# Shaping a nanobody against a flagellar protein

The starting design is a nanobody (VHH) of 120 residues that has no reliably predicted position on its target, a flagellar protein from Paenibacillaceae. All structures and binding outcomes here are computed, and none is an experimental measurement.

Target sequence: MANYHICAFCGNLHEKADYRNMCKSCEGMYQKIRDVVVARPDTIVLEISNQTGVSVSRIISFVKNGYFSMTEGTIEVLK

Starting design: EVQLLESGGGEVQPGGSLRLSCAASGFTFSSYSMSWYRQAPGKQREWVSVIKSDGRIFYAESVKGRFTISRDNAKNTLYLQMSSLRAEDTAVYYCAKPGSISEDPYSRYWGQGTLVTVKP

Folding the sequences together gives this model.
């Protein structure tokens, strides 16, 4: 059964497939960020942006929306 | 103003030990991940270790089991205990602080460095 809602990051109407309130495109960005953070535990926002192609403002949005830890200085995956 | 001052470098024989210190000021030390980097002559600066604000610790594979990072938040000091030193550990060692996510998310801050020389 389709369960539609508005993506928290892009505002588009999308079918939700899991617990996250974001579309498939935004989920892809999340996964790219997560892969970098896991592989390089001493990573700052600019380094993540350069490696993933995701904008700095979008990465900060993921942090502010609680998908990554907001630790001063470094980005970490939330458990 | 962020200030980082490394000390404790010197000459040591292979298999020897050194303890590096980094005195930090100008920011809330306990709130930030702190890290060590090193740069050997003619090479790019490379990450050595990080200790997160919550105490989690990570090491580069080349130093794992030989180096121990620690911090003393009461003294605003970062430490690197180096043991079983090898010639390839010869480098200038730098203390590093990431910028704040709210003010300068694009930057790292570096100390002046402290030279570690492992004589062959």
């Amino acid at each position: 059964m389709a369960n539609y809602h508005i993506c928290a990051f892009c505002g588009n109407l999308h079918e939700k497939a899991d617990y996250r309130n974001m579309c498939k495109s935004c989920e892809g960005m999340y996964q790219k960020i997560r892969d970098v953070v896991v592989a390089r535990p001493d990573t700052i926002v600019l380094e993540i942006s350069n490696q993933t192609g995701v904008s700095v403002s979008r990465i900060i949005s993921f942090v502010k929306n609680g998908y990554f830890s907001m630790t001063e200085g470094t980005i970490e995956v939330l458990k | 103003e962020v200030q980082l001052l490394e000390s404790g470098g010197g000459e040591v024989q292979p298999g020897g030990s050194l303890r590096l210190s980094c005195a930090a000021s100008g920011f809330t030390f306990s709130s930030y991940s702190m890290s060590w980097y090193r740069q050997a002559p003619g090479k790019q600066r490379e990450w050595v270790s990080v200790i997160k604000s919550d105490g989690r610790i990570f090491y580069a594979e080349s130093v794992k089991g030989r180096f121990t990072i620690s911090r003393d938040n009461a003294k605003n000091t970062l430490y690197l205990q180096m043991s079983s030193l090898r010639a390839e550990d010869t480098a200038v060692y730098y203390c590093a602080k990431p910028g704040s996510i709210s003010e300068d998310p694009y930057s790292r801050y570096w100390g002046q460095g402290t030279l570690v020389t492992v004589k062959p």

Residues are numbered sequentially along each chain, without an antibody numbering scheme. Each step mutates the current lead, meaning the best binder so far.

## The binder's CDR loops

Problem 1: What do S31Y in CDR1 and G99Q, I101D and R108K in CDR3 do to the starting design?

Solution: The variant comes out behind in the prediction and is dropped. Neither design docks convincingly, so contacts cannot explain the difference.

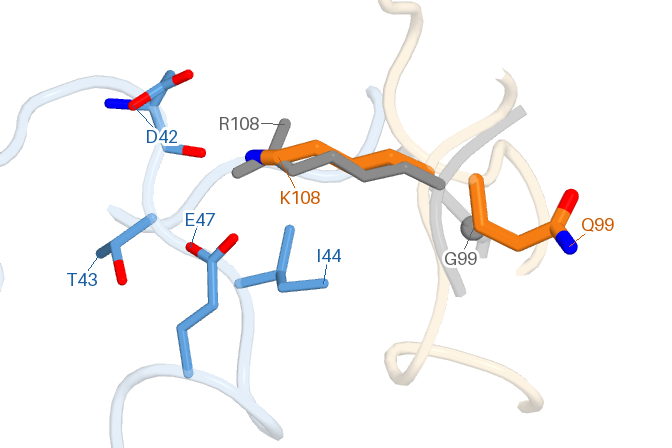
R108K and G99Q are shown near Asp42, Ile44 and Glu47, with old side chains gray, new ones orange and target residues blue. Each close-up shows one of several predicted models, with close polar atoms joined by dashes; the description keeps to bonds found in a majority of the models.

Problem 2: How does the design respond to Y32R in CDR1 with S53N in CDR2?

Solution: The prediction is about level, and the start remains the current lead. Adding a positive charge and an amide leaves the placement uncertain.

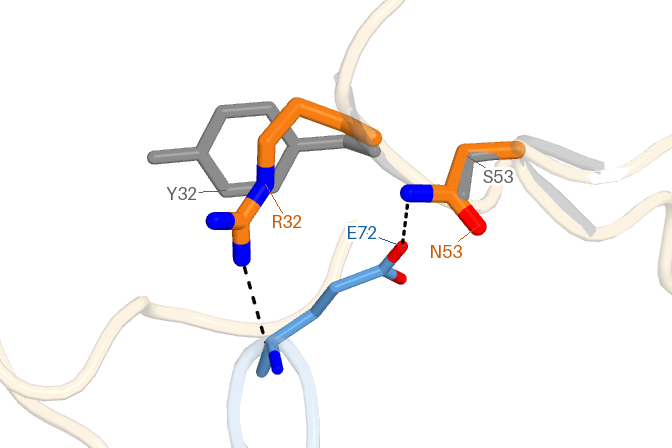
Y32R and S53N appear by target Glu72, with the old binder overlaid on the new pose.

Problem 3: What follows from P105W and R108A in CDR3?

Solution: This pair falls behind in the prediction and is not kept. The loop gains a bulky ring and loses a charge, but without a dependable pose the cause is unknown.

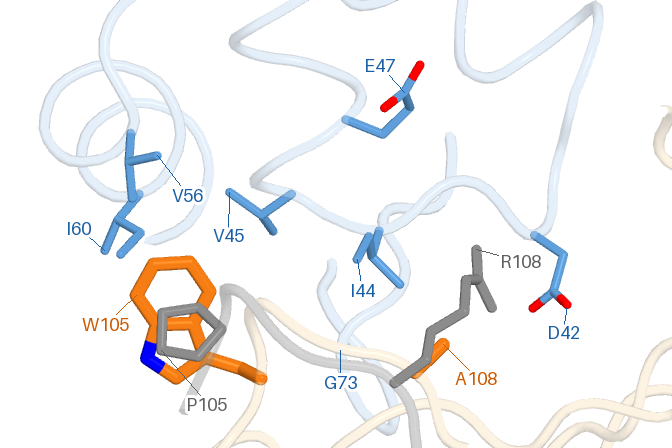
P105W and R108A are drawn with target Asp42, Val45, Glu47 and Ile60.

Problem 4: Where do S31G, Y32N and S35I in CDR1, plus R108P in CDR3, leave the design?

Solution: They leave it behind in the prediction, so the start stays. Glycine and proline alter backbone flexibility, though again there are no trustworthy contacts to interpret.

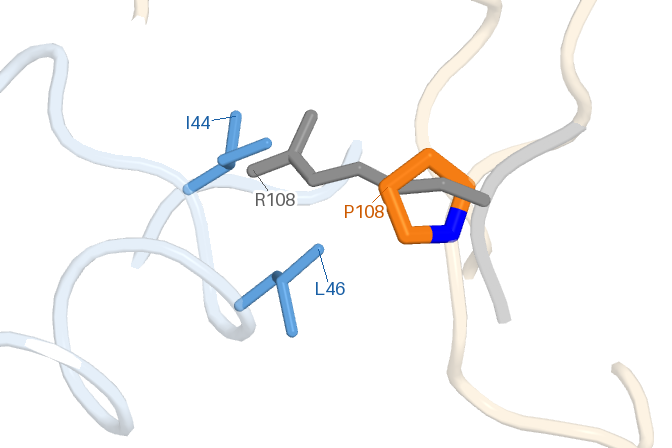
R108P appears near target Ile44 and Leu46, with the old binder overlaid on the new pose.

Problem 5: What happens when Y32R and S53N are joined by P98R and D104F in CDR3?

Solution: The variant comes out ahead in the prediction and becomes the current lead. A defined pose emerges, with binder Arg98 forming salt bridges to target Asp42 and Glu72. It also rests against target Ile44 and Thr74 and hydrogen-bonds to Thr74 and the Thr71 backbone. Binder Arg32 leans on target Glu72, while the binder's Asn53 only grazes that loop and its Phe104 has no lasting partner.

Since Y32R and S53N alone changed little, the CDR3 pair appears necessary for the gain. Arg98, a positive charge between acidic loops, is the likelier contributor, but it is not tested separately.

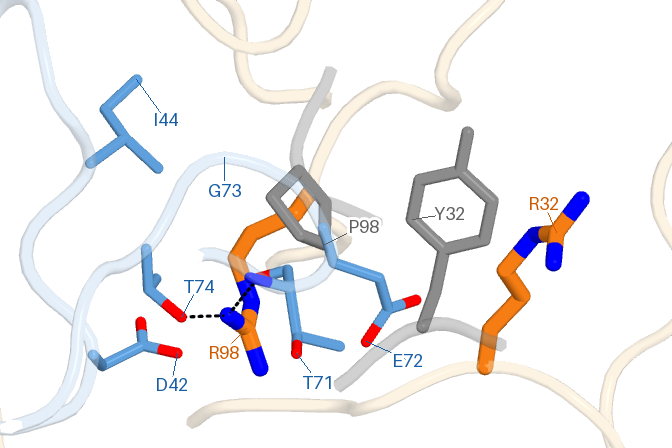
P98R and Y32R are shown with target Asp42, Ile44, Glu72 and Thr74.

## The target's acidic loops and neighboring hydrophobic patch

Problem 6: How does the current lead take S33R in CDR1, F58E in CDR2, and G99D and Y106F in CDR3?

Solution: The prediction puts the variant behind, and it is discarded. Its pose is no longer reliable. Previously, binder Ser33 hydrogen-bonded to target Glu72 and binder Phe58 lay against target Pro41, while positions 99 and 106 made only glancing contact. New carboxylates near acidic loops may be repelled, though any of the mutations could contribute.

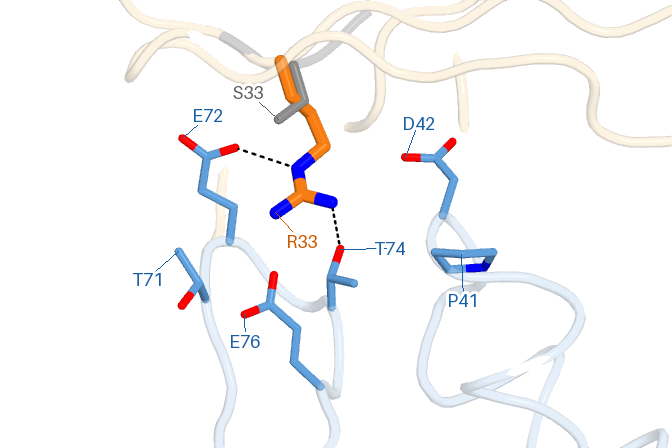
S33R is drawn among target Pro41, Asp42, Glu72 and Thr74.

Problem 7: What is the effect of P105M and S107F in CDR3?

Solution: Together they move ahead in the prediction, and both are carried forward. Where binder Pro105 merely brushed target Val45, methionine settles against the target's Val45, Ile60 and Met70 and makes a backbone hydrogen bond with its Leu46. A flexible nonpolar chain plausibly suits this patch, and replacing proline frees a backbone NH.

Binder Phe107, like the serine before it, only skims target Ile44. Elsewhere, binder Phe104 now meets target Glu72 and Gly73, and Arg98 loses its hydrogen bond to target Thr74.

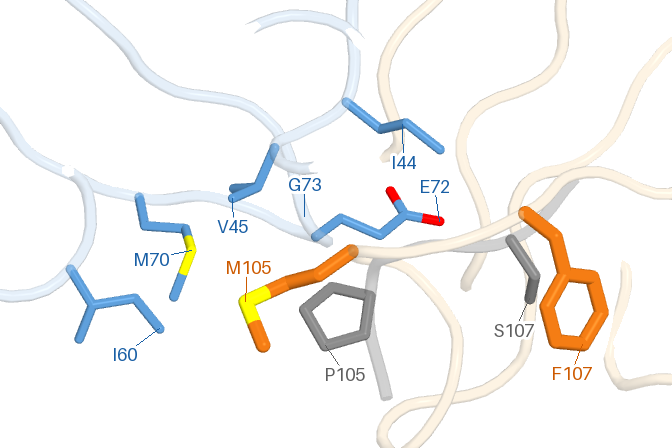
P105M and S107F appear with target Ile44, Val45, Ile60 and Met70.

Problem 8: How do two tyrosines, R32Y and M105Y, fare?

Solution: They come out far behind in the prediction and are dropped. Binder Tyr105 keeps methionine's contacts, but Tyr32 scarcely reaches target Glu72, which loses its salt bridges to binder positions 32 and 98. Lost charge pairing is the more evident explanation, although a cost from the ring at 105 cannot be excluded.

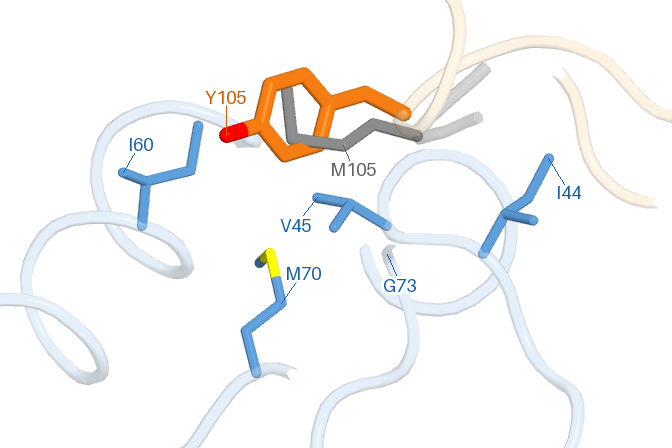
M105Y is shown beside target Val45, Ile60 and Met70.

Problem 9: What about tyrosines elsewhere in CDR3, with F104Y and R108Y?

Solution: The result is roughly a tie in the prediction, so the current lead stands. Binder Tyr104 lies on target Glu72 and Gly73 as phenylalanine did. Binder Tyr108 gives up arginine's salt bridges to target Asp42 and Glu47, yet still covers target Ile44 and hydrogen-bonds to the Asp42 backbone. A new bond to the Ile44 backbone may help compensate.

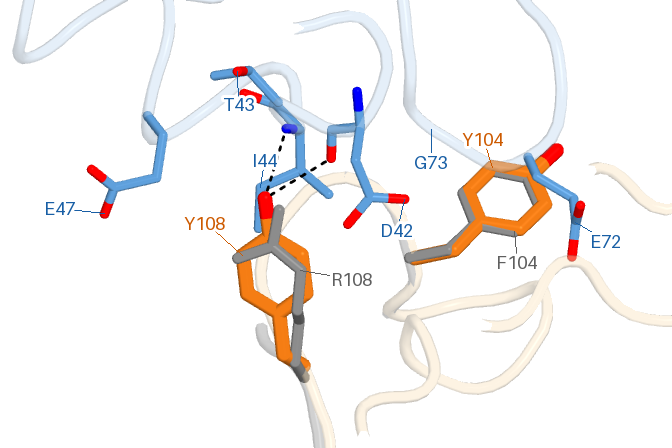
R108Y and F104Y are drawn with target Asp42, Ile44, Glu47 and Glu72.

Problem 10: What comes of V50N in CDR2 with R98Y in CDR3?

Solution: This variant trails in the prediction and is set aside. Binder Tyr98 still lies against target Ile44, Glu72 and Thr74, but a neutral ring cannot reproduce the salt bridges to Asp42 and Glu72. Target Asp42 also loses the close fit of binder Val50 and its hydrogen bond from binder Ser35. Both mutations probably leave this carboxylate less well accommodated.

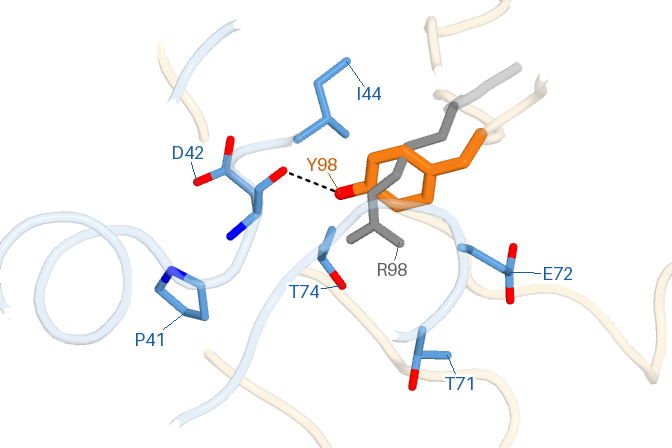
R98Y appears among target Asp42, Ile44, Glu72 and Thr74.

Problem 11: How do S35F in CDR1 and F104L in CDR3 compare with the current lead?

Solution: The prediction places them far behind, and neither is kept. The binder loses its defined placement. Its small Ser35 had hydrogen-bonded to target Asp42, which phenylalanine cannot do, and the ring may crowd the site. Replacing binder Phe104, which lay on target Glu72 and Gly73, could add to the cost.

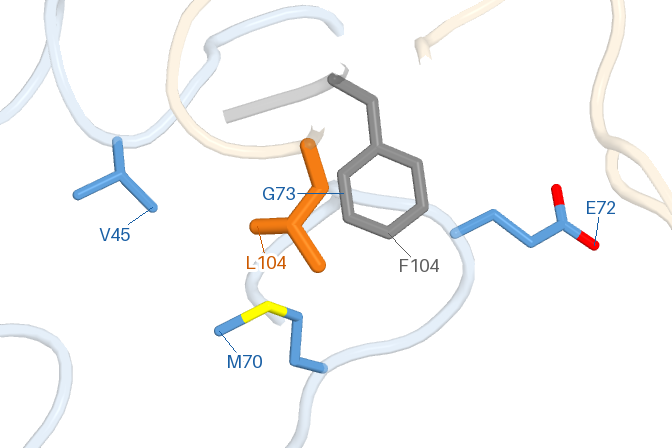
F104L is shown with target Val45, Met70, Glu72 and Gly73.

Problem 12: What results from adding opposite charges, S33R in CDR1 and N53D in CDR2?

Solution: The pair comes out behind in the prediction and is dropped. Binder Arg33 trades serine's hydrogen bonds with target Glu72 for a salt bridge to target Asp42 and contact with Thr74. Binder Asp53 puts a negative charge near Glu72 where asparagine made light, neutral contact, and binder Arg98 loses its bridge to that glutamate. The disruption around Glu72 seems to outweigh the new pairing.

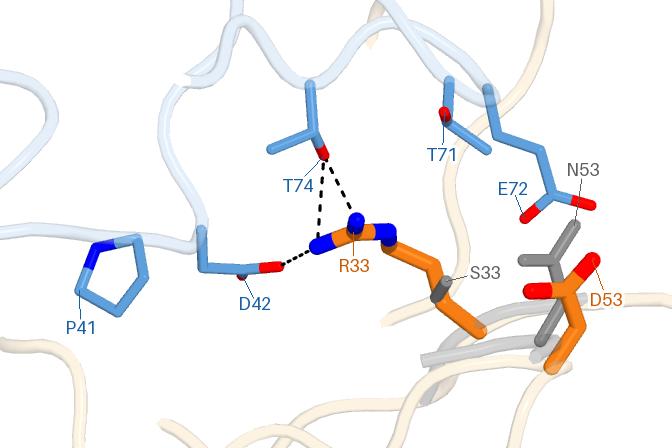
S33R and N53D are drawn near target Asp42, Glu72 and Thr74.

Problem 13: Where does the design land with S33M and M105D?

Solution: It lands far behind in the prediction, leaving the current lead in place. Binder Asp105 holds none of methionine's contacts with target Val45, Leu46, Ile60 and Met70, as might be expected of a charge facing a nonpolar patch. Binder Met33 reaches target Asp42 and Thr74 and keeps the backbone bond to Glu72, but lacks serine's hydroxyl. Binder Arg32 and Arg98 also lose their bridges to Glu72, so either site may be responsible.

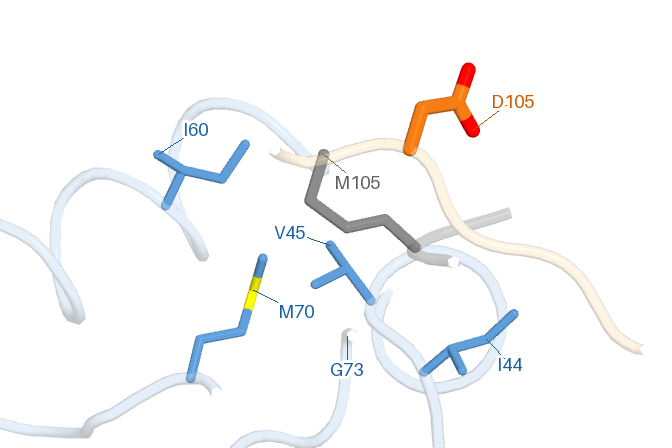
M105D appears beside target Val45, Ile60 and Met70.

## CDR3 and its flanking loops

Problem 14: What changes with N53K in CDR2 and M105L in CDR3?

Solution: The designs come out about even in the prediction, so neither mutation is adopted. Binder Lys53 only brushes target Thr71 and Glu72, as asparagine did. Binder Leu105 loses target Ile60 but retains Val45, Met70 and the backbone bond to Leu46, suggesting that another aliphatic chain can serve here.

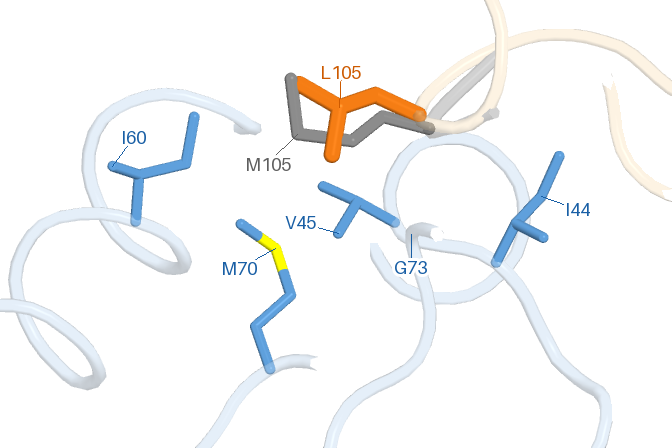
M105L is shown with target Val45, Ile60 and Met70.

Problem 15: How does a set spanning all the CDRs, R32N, F58L, Y106D and R108Y, perform?

Solution: It falls far behind in the prediction and is discarded. No credible pose remains. The binder loses arginines that paired with target Glu72, Asp42 and Glu47, along with rings that lay on target Pro41 and Leu46. R108Y was tolerated in step 9, so the other mutations, or the combined shift toward negative charge, are likelier causes.

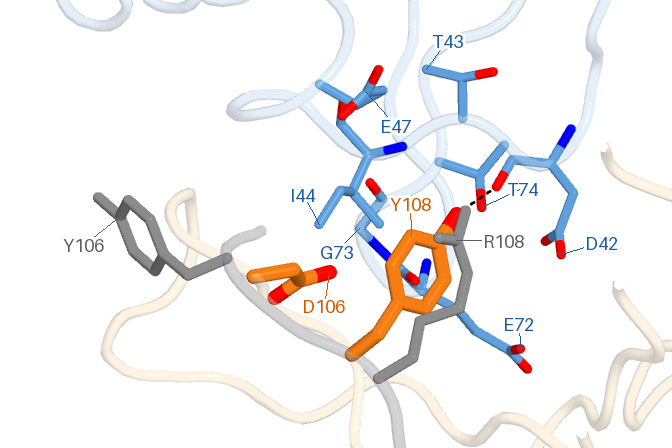
R108Y and Y106D are drawn with target Asp42, Ile44, Glu47 and Glu72.

Problem 16: What happens when M105L is paired with G99S, also in CDR3?

Solution: This combination comes out ahead in the prediction and becomes the current lead. Binder Ser99, like glycine, has no persistent target contact, and Leu105 leaves methionine's patch to graze target Val56. Binder Phe104 shifts from target Glu72 and Gly73 onto Ile60, Lys64 and Met70, where nonpolar carbon may suit its ring better. Comparison with step 14 suggests that Ser99 helps reshape the loop, though that variant also carried N53K.

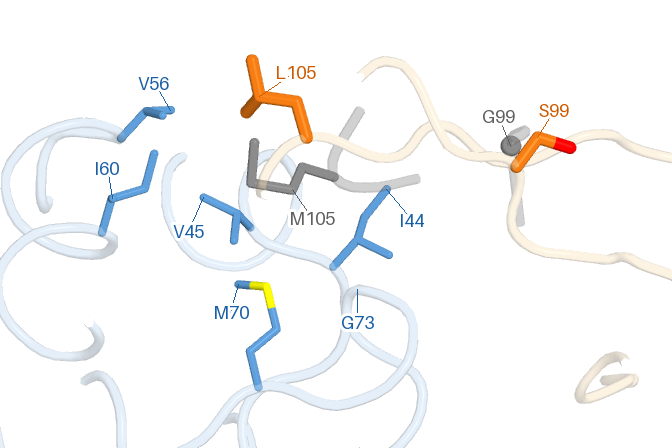
M105L and G99S appear near target Val45, Val56, Ile60 and Met70.

Problem 17: What do V50M and R56L in CDR2 do alongside R98L and L105A in CDR3?

Solution: They put the design far behind in the prediction and are not kept. Binder Leu98 touches only target Ile44, forfeiting the bridges to Asp42 and Glu72, and binder Leu56 loses arginine's bridge to target Glu76. Binder Met50 adds contact with target Pro41, while Ala105 loses leucine's faint contact. Removing charge partners probably dominates, consistent with step 10.

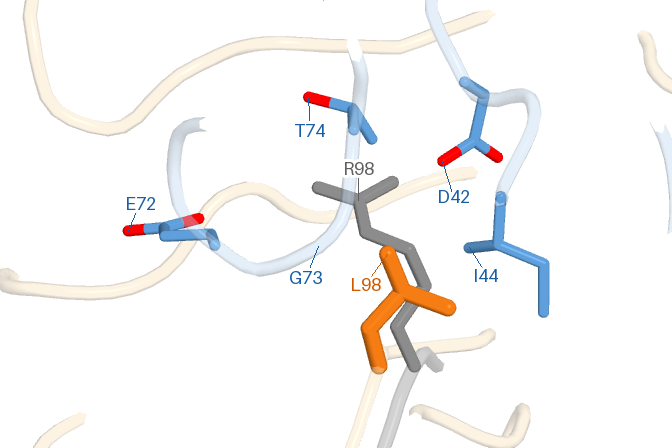
R98L is shown among target Asp42, Ile44, Glu72 and Thr74.

Problem 18: How do F58Y in CDR2 and R108N in CDR3 turn out?

Solution: They come out behind in the prediction, and the current lead holds. Binder Tyr58 preserves the contact with target Pro41. The shorter Asn108 hardly reaches target Ile44 and loses arginine's links to Asp42 and Glu47. Target Glu72 also loses some contacts with binder Arg32, Asn53 and Arg98. Since tyrosine was tolerated at 108, reach may matter as well as charge.

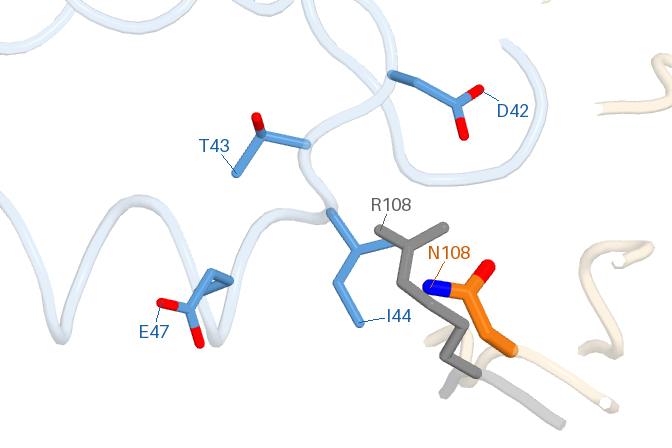
R108N is drawn with target Asp42, Thr43, Ile44 and Glu47.

## The whole interface

The best design is the one from step 16, which comes out far ahead of the start in the prediction, with a moderately confident modelled interface. Relative to the start, it carries Y32R, S53N, P98R, G99S, D104F, P105L and S107F.

Final design: EVQLLESGGGEVQPGGSLRLSCAASGFTFSSRSMSWYRQAPGKQREWVSVIKNDGRIFYAESVKGRFTISRDNAKNTLYLQMSSLRAEDTAVYYCAKRSSISEFLYFRYWGQGTLVTVKP

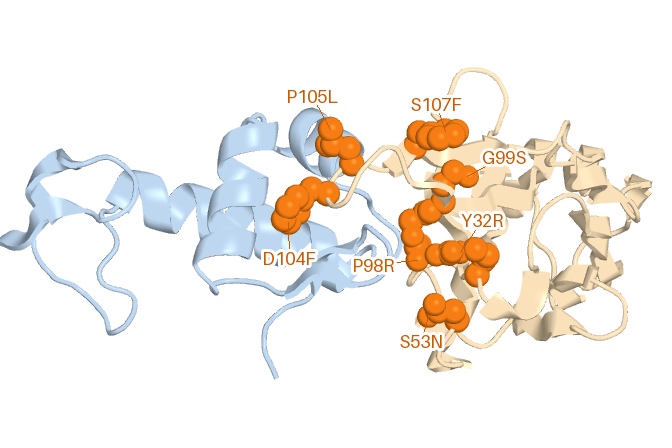
The final complex shows the target in pale blue and the binder in pale orange, with side chains that differ from the start as orange spheres.

Because mutations came in groups, preferences at single positions are inferences. The predictions chiefly favor long, positive side chains facing the target's acids. Binder Arg98 spans target Asp42 and Glu72, binder Arg32 pairs with Glu72, and binder Lys52 and Arg56 meet target Glu76. Position 108 favors a side chain that reaches the Asp42 backbone, with arginine also bridging to Asp42 and Glu47.

Around these charges, the predictions favor small polar groups, with binder Ser33 and Asn53 bonding to target Glu72 and binder Ser35 to target Asp42. The binder's Val50, Phe58 and framework residues Tyr37 and Trp47 cradle the target loop from Arg40 to Asp42. They also favor hydrophobic residues at binder positions 104 to 106, with Phe104 or Met105 covering target Ile60 and Met70, and Tyr106 lying on target Ile44.

The predictions disfavor designs that remove the arginine at binder position 32 or 98, add bulk at 33 or 35, shorten 108, or place a carboxylate near the target's Glu72 or its hydrophobic patch.